# Editing a minibinder against a KH domain

The target is the KH domain of polyribonucleotide nucleotidyltransferase from *Christiangramia forsetii*.

Target sequence: PKMITRRIPNEFIGALIGPGGKVIQELQKETGTTIVINEDPVTEEGIIEILGTEQEGIDKVIAKI

Starting binder sequence: SRRTREIARGYMLVFNAYNGTGVDATEFFNILDEAARAPTDAEVIATGQRLVAALEEDLREGKLARSVYERTKRELEEFRRAVQ

Predicted complex (target, then binder):
Amino acid sequence: PKMITRRIPNEFIGALIGPGGKVIQELQKETGTTIVINEDPVTEEGIIEILGTEQEGIDKVIAKI
Amino acid sequence: SRRTREIARGYMLVFNAYNGTGVDATEFFNILDEAARAPTDAEVIATGQRLVAALEEDLREGKLARSVYERTKRELEEFRRAVQ
Repeated sequence: PKMITRRIPNEFIGALIGPGGKVIQELQKETGTTIVINEDPVTEEGIIEILGTEQEGIDKVIAKI
Repeated sequence: SRRTREIARGYMLVFNAYNGTGVDATEFFNILDEAARAPTDAEVIATGQRLVAALEEDLREGKLARSVYERTKRELEEFRRAVQ
């Protein structure tokens, strides 16, 4: 398993999840990844952790964010 | 802003509670989507209350583990208090 971390402005978390949560659900399904979202308590940025077994899937998530 | 941050934390908390469970969280995200369009302190508080009520229903229906419910509710309530 591989894990990659990326930071996004916290106001973009809603867009990543998408209407009704459908965008991020489909993204995880299409890429075979599990996405975890946290907040950095100091910077208040969104911290996106992307977990997967295949680098190609992880790279696809990175490209979309 | 504090209000935008609280809404973002709401998205994050709901996503983390339901991701991978197979339970449909669409209602929760729709509630958050409405709040994000015009965030006021009153709307953020009302949004938090609506989210907790919906979590409670899923708990009652066996869709949500009690430990997940209690953690998520506590974190939602802590962030609402910080909006002041």

All structures and binding outcomes here are predicted by computation rather than measured.

## Helix 1 and its neighbours

The first variant makes D24→S and D33→N in the starting binder, our initial reference. Loop residue D24 has no lasting target contact, while D33 in helix 2 grazes target P19 and G20. Given these edits, predicted binding drops. No reliable bound structure emerges, so the cost of removing either negative charge is unexplained.

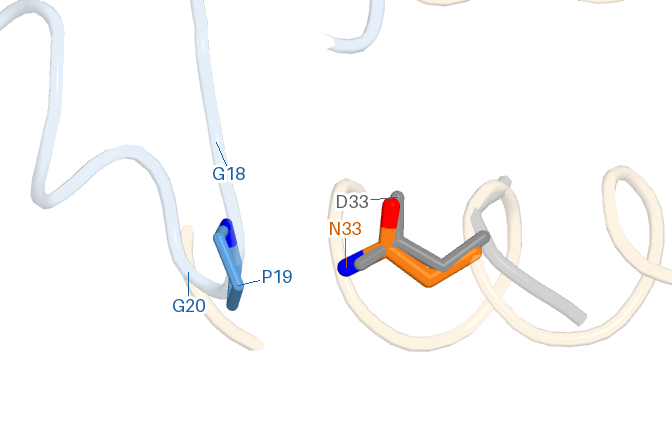
Binder edit D33→N beside target G18, P19 and G20, with the old side chain gray, the new one orange and the target residues blue. In every panel, a dashed line is a polar contact in that particular model; some don't hold up in repeat predictions, and the text doesn't count them.

Next come R9→D, Y11→F and N19→V. In helix 1, R9 forms a salt bridge with target E39, and Y11 rests against target G14 and I17. Loop residue N19 hydrogen-bonds to the target's Q28 and I35 backbone. The computed verdict is strongly detrimental, and the complex is unresolved. Charge repulsion and lost hydrogen bonds are plausible causes.

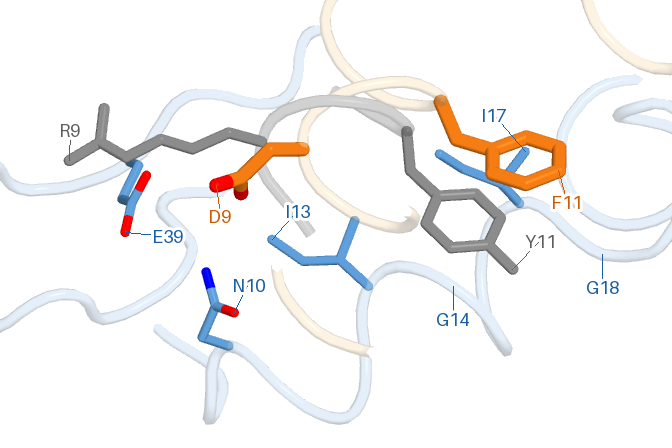
Y11→F and R9→D with target G14, I17 and E39.

Y11→L and F15→Y alter two rings that touch target I17, with F15 also meeting target I24, I35 and I37. If both are introduced, binding is expected to weaken. The binder cannot be placed with confidence; a poorer fit to this isoleucine patch is one possibility.

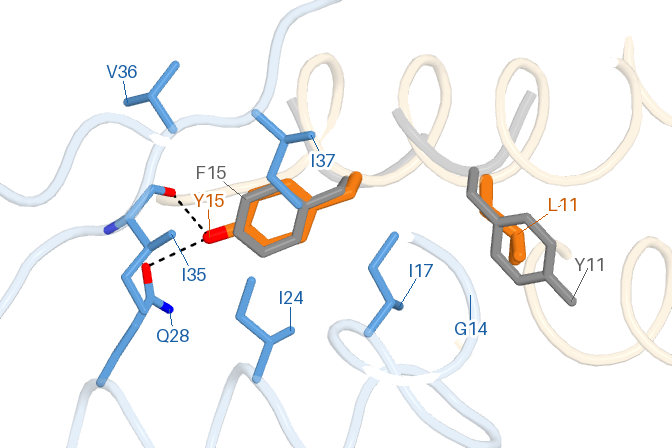
F15→Y and Y11→L with target G14, I17, I24, I35 and I37.

R5→E, A8→L and F15→H all lie in helix 1, where R5 pairs with target E44, A8 meets target N10 and F15 covers the isoleucines. The predicted consequence for complex formation is a large loss. No dependable arrangement results. Glutamate may repel target E44, but the three effects cannot be separated.

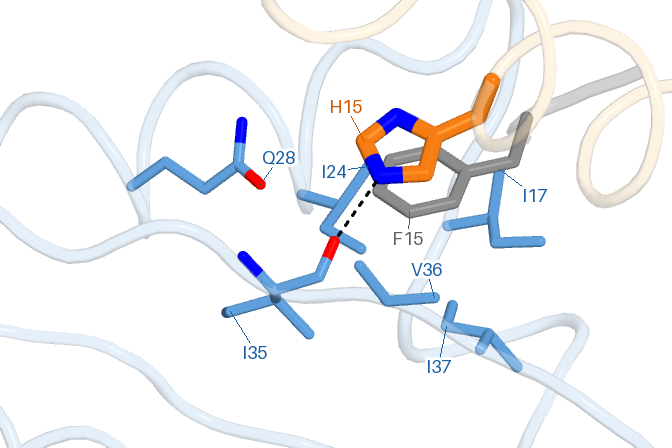
F15→H among target I17, I24, I35 and I37.

R9→Y and M12→H replace the arginine paired with target E39 and the methionine lying along target I37, N38 and E39. Modelled binding goes down sharply, leaving no clear docking position. Tyrosine cannot keep the salt bridge, and a rigid histidine may follow this strand less well than flexible methionine.

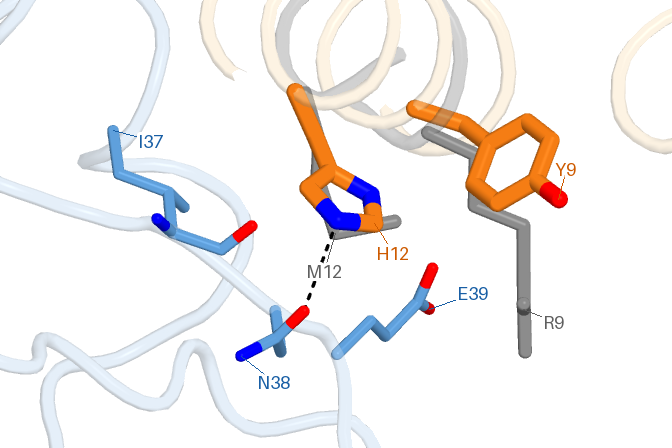
M12→H and R9→Y beside target I37, N38 and E39.

Y11→M changes the ring over target G14 and I17, while D24→L changes a loop residue without a steady partner. In the prediction, the pair seems to diminish affinity, and the binding geometry is uncertain. Glycine leaves the target backbone exposed, so a flat ring may suit that surface.

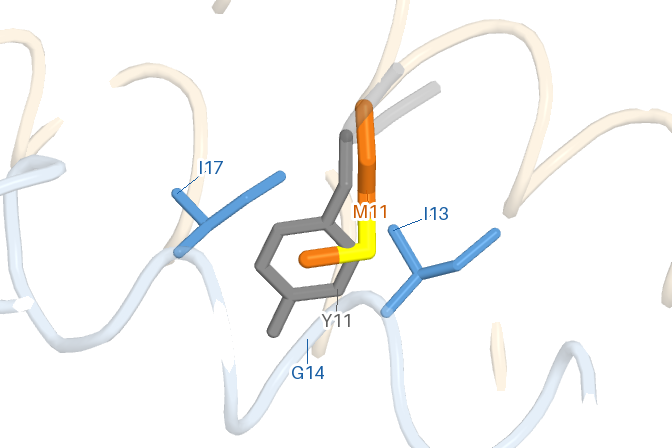
Y11→M near target I13, G14 and I17.

The next variant carries A8→Y, N16→L and F29→H. A8 touches target N10, N16 hydrogen-bonds to the target's I37 backbone, and F29 in helix 2 covers target I17, G20 and G21. Predicted binding falls steeply, with no trustworthy complex to inspect. Leucine cannot supply the side-chain hydrogen bond; crowding at binder position 8 and added polarity at 29 may also matter.

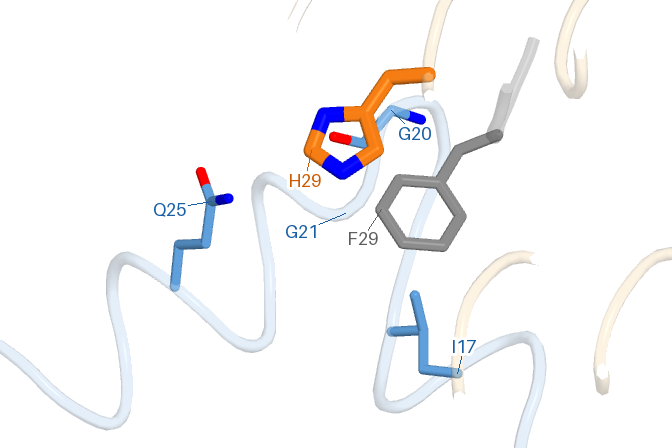
F29→H beside target I17, G20 and G21.

## Behind the binding face and along its edges

V14→I in helix 1 and T72→V in helix 4 change residues with no stable target contact. The computed verdict is beneficial, and this variant becomes the reference. Neither new residue engages the target, so contacts do not explain the gain. Better hydrophobic packing within the binder is a possibility.

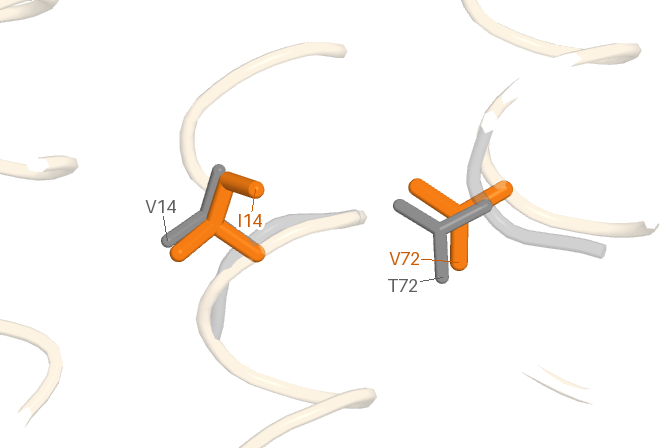
V14→I and T72→V, with no target residue near enough to draw.

D33→P and F79→Y follow. In this reference, D33 hydrogen-bonds to the target's G20 backbone, and F79 in helix 4 brushes target E39. If these edits are made, binding is predicted to weaken greatly. No convincing complex forms. Proline cannot keep that bond and may distort helix 2, though the tyrosine could contribute too.

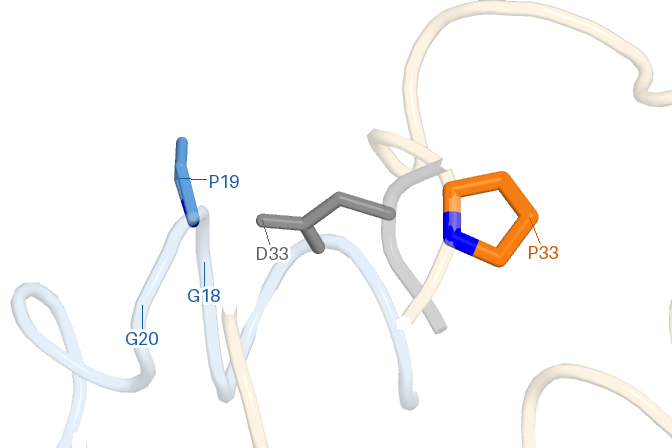
D33→P beside target G18, P19 and G20.

M12→F and N30→T change the methionine along target I37, N38 and E39 and a helix 2 residue that skims target G20. The expected effect on complex formation is a heavy loss, and the binder's placement is unclear. Both rings tried at binder position 12 accompany large losses, suggesting a need for flexibility, although neither is tested alone.

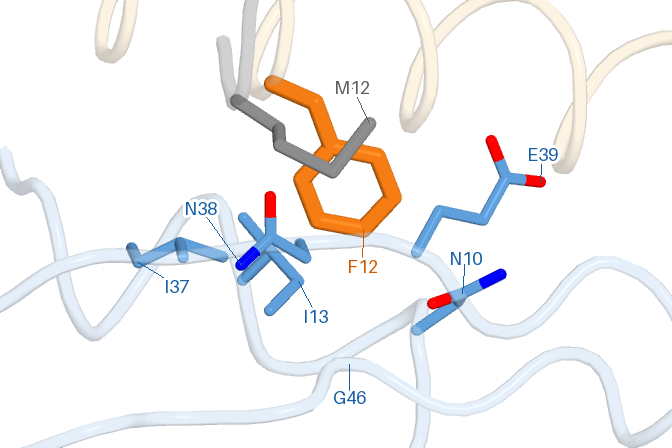
M12→F with target I13, I37, N38 and E39.

## The isoleucine patch and the adjoining strand

F15→H now comes with G48→L. F15 sits against target I17, I24, I35 and I37, while G48 in helix 3 has no steady target partner. Predicted binding goes up greatly, and both edits enter the reference.

H15 keeps the packing against target I17, I24 and I37 and adds a hydrogen bond to the target's I35 backbone, while binder N19 loses its own bond there. Binder R9 gains a salt bridge to target E44, binder A8 settles against target N10, and binder R5 loses a bridge that the previous reference makes to target E39. Histidine may suit a site where hydrophobic side chains border a polar backbone. L48 makes no lasting target contact but may stabilize the fold. Since F15→H also appears in an earlier large loss, its context matters, and the credit belongs to the pair.

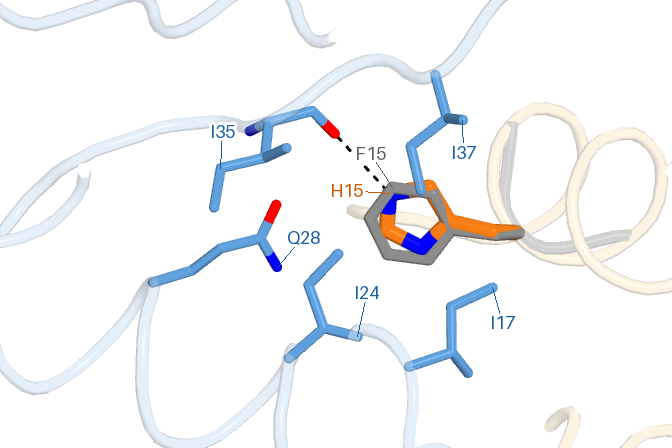
F15→H with target I17, I24, Q28, I35 and I37.

R9→F, H15→F and E61→R replace the arginine bridging target E39 and E44, the histidine bonded to target I35, and a helix 3 residue without a target partner. Together they seem to lower modelled affinity. Both phenylalanines pack against the target, and binder N19 regains its bond to target I35, but this apparently fails to repay the lost salt bridges and histidine bond.

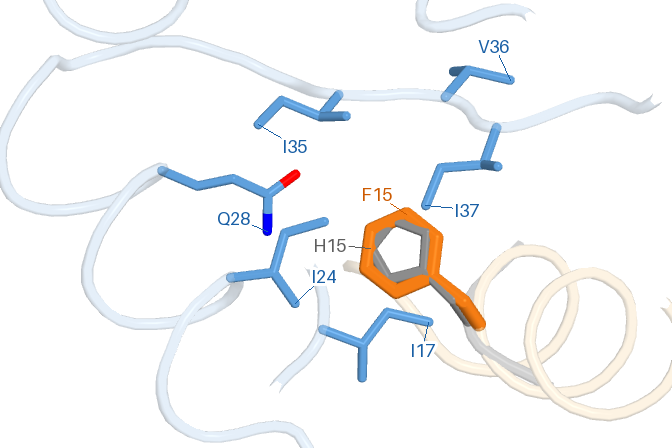
H15→F among target I17, I24, I35 and I37.

A8→W, R9→E and N16→I alter contacts with, respectively, the target's N10 and I13, its E39 and E44, and its I37 backbone. Given these edits, computed binding drops sharply, and no reliable structure results. Excess bulk, charge repulsion and a missing hydrogen bond could each contribute.

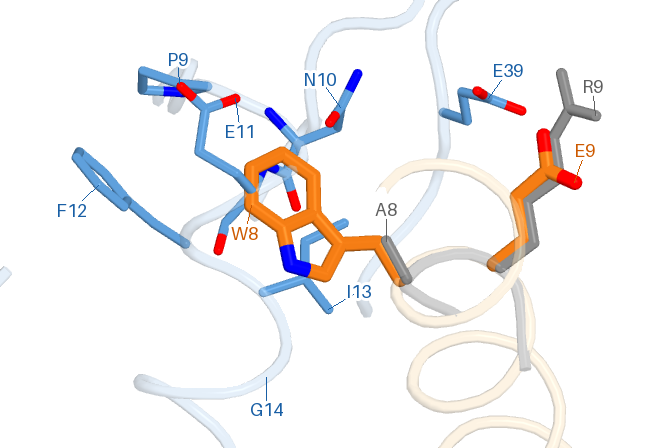
A8→W and R9→E, laid onto the reference's pose, near target N10, I13 and E39.

N16→W and D33→Y replace side chains that hydrogen-bond to the target backbone at I37 and G20. The predicted verdict is severely detrimental. W16 finds no steady contact, and Y33 leans on target P19. Binder M12 gains contact with target I13 and binder N30 bonds to the target's G20 backbone, yet these appear to be poor substitutes for the original bonds.

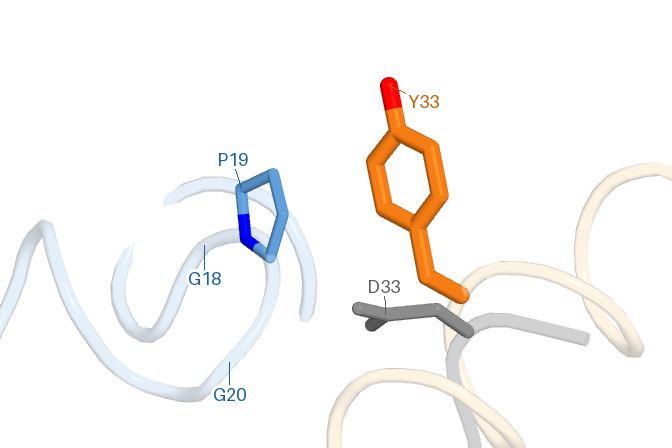
D33→Y beside target G18, P19 and G20.

## The acidic pair and the glycine-rich loop

R9→D and F29→Y change the partner of target E39 and E44 and the ring over target I17, G20 and G21. If both are introduced, binding is expected to weaken greatly. Y29 retains the ring's contacts, whereas D9 puts a negative charge near target E39. Turning attraction into repulsion is the likelier cause.

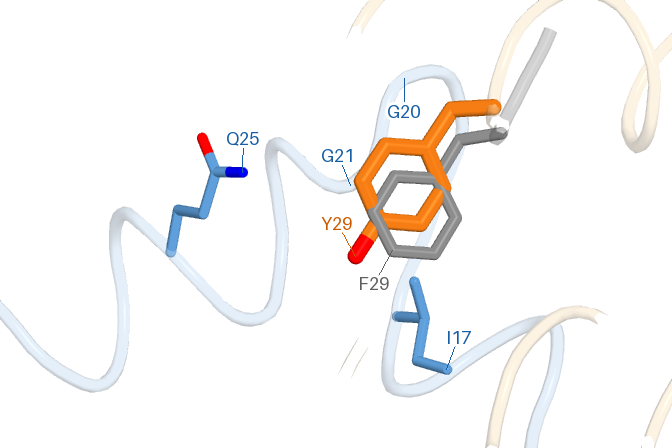
F29→Y beside target I17, G20 and G21.

R9→F and H15→F return without E61→R, again replacing the partners of the target's glutamates and I35 backbone. The modelled consequence is a large loss. F9 only grazes target E39, F15 lacks contact with target I17, and binder R5 loses its bridge to target E44. New contacts from binder M12 and N19 to target I13 and I35 apparently cannot compensate. By comparison, E61→R seems to soften this pair's cost, although R61 has no steady target contact to explain it.

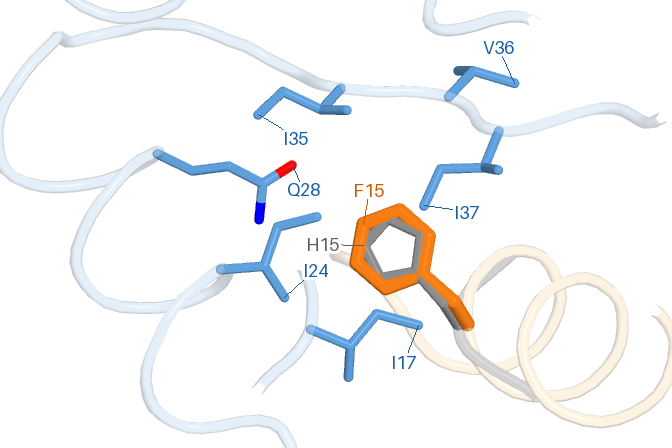
H15→F with target I17, I24, I35 and I37.

A8→G and F29→L shrink the residues that meet target N10 and I13 and target I17, G20 and G21, respectively. They seem to diminish predicted affinity greatly. G8 only brushes target I13, and L29 keeps just target G20. Reduced packing is a likely reason, and glycine may also loosen helix 1.

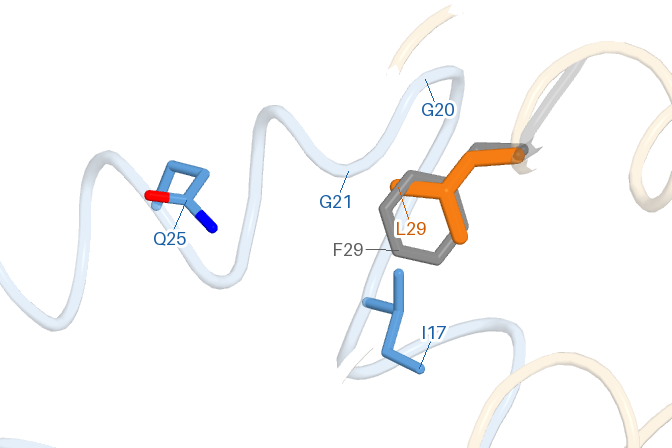
F29→L near target I17, G20 and G21.

## The periphery and helix 2

L64→V in a loop joins R71→T and R80→K in helix 4; none of the old residues touches the target consistently. Predicted binding rises, making this variant the reference. The new residues also lack steady contacts. Elsewhere, binder R5 bridges to target E39, binder M12 meets target I13 and binder N16 bonds to target N38, while binder R9 releases target E44. Any benefit is probably indirect.

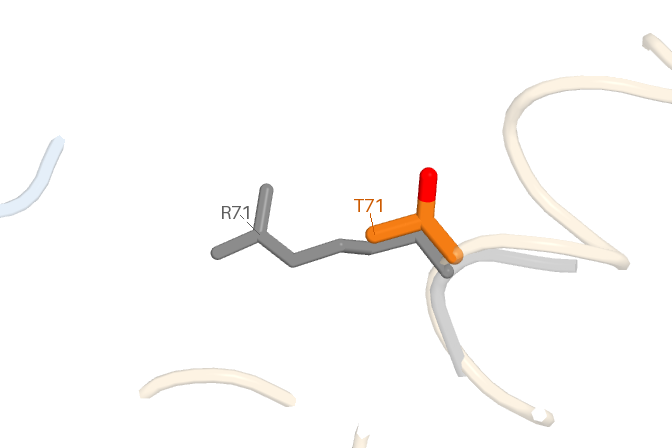
R71→T, with no target residue near enough to draw.

A8→M, F29→L and D33→S change the contact with target N10, the ring over target I17, G20 and G21, and the bond to the target's G20 backbone. The computed verdict is strongly detrimental. M8 adds target I13 and G14, but L29 misses target G21 and S33 merely skims target P19. Binder N19 and N30 gain backbone bonds, while binder T4, R5 and N16 lose their links to target E11, E39 and N38. Both variants containing F29→L fare badly, suggesting that this loop prefers a flat ring.

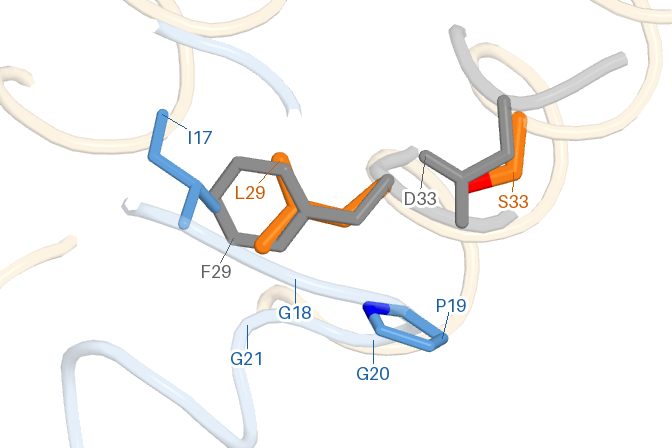
F29→L and D33→S with target I17, P19, G20 and G21.

## The interface as a whole

The best design carries V14→I, F15→H, G48→L, L64→V, R71→T, T72→V and R80→K. Its interface is modelled with confidence, and it is predicted to bind far better than the start.

Best binder sequence: SRRTREIARGYMLIHNAYNGTGVDATEFFNILDEAARAPTDAEVIATLQRLVAALEEDLREGKVARSVYETVKRELEEFKRAVQ

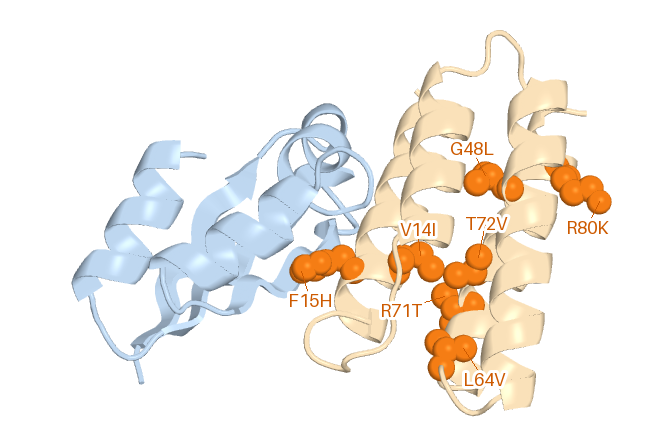
The whole complex, with the target pale blue, the binder pale orange and side chains that differ from the start as orange spheres.

The predictions favor a binder whose first helix combines hydrophobic packing with hydrogen bonds to the target's strand. Binder H15 covers target isoleucines while bonding to the I35 backbone, binder N16 bonds to target I37 and N38, and loop residue N19 reaches target Q28. Around these, the preferred binder residues are a small alanine at 8, tyrosine at 11 and flexible methionine at 12, with arginines at 5 and 9 facing target E39 and E44. Against the target's glycine-rich loop, the predictions favor phenylalanine at binder position 29 and a hydrogen-bonding aspartate at 33.

They disfavor acids opposite the target's glutamates, bulky residues at binder position 8, rings at 12, hydrophobic replacements at 16 and leucine at 29. These preferences are inferred from grouped edits, which also show that changes away from the contact surface can improve predicted binding.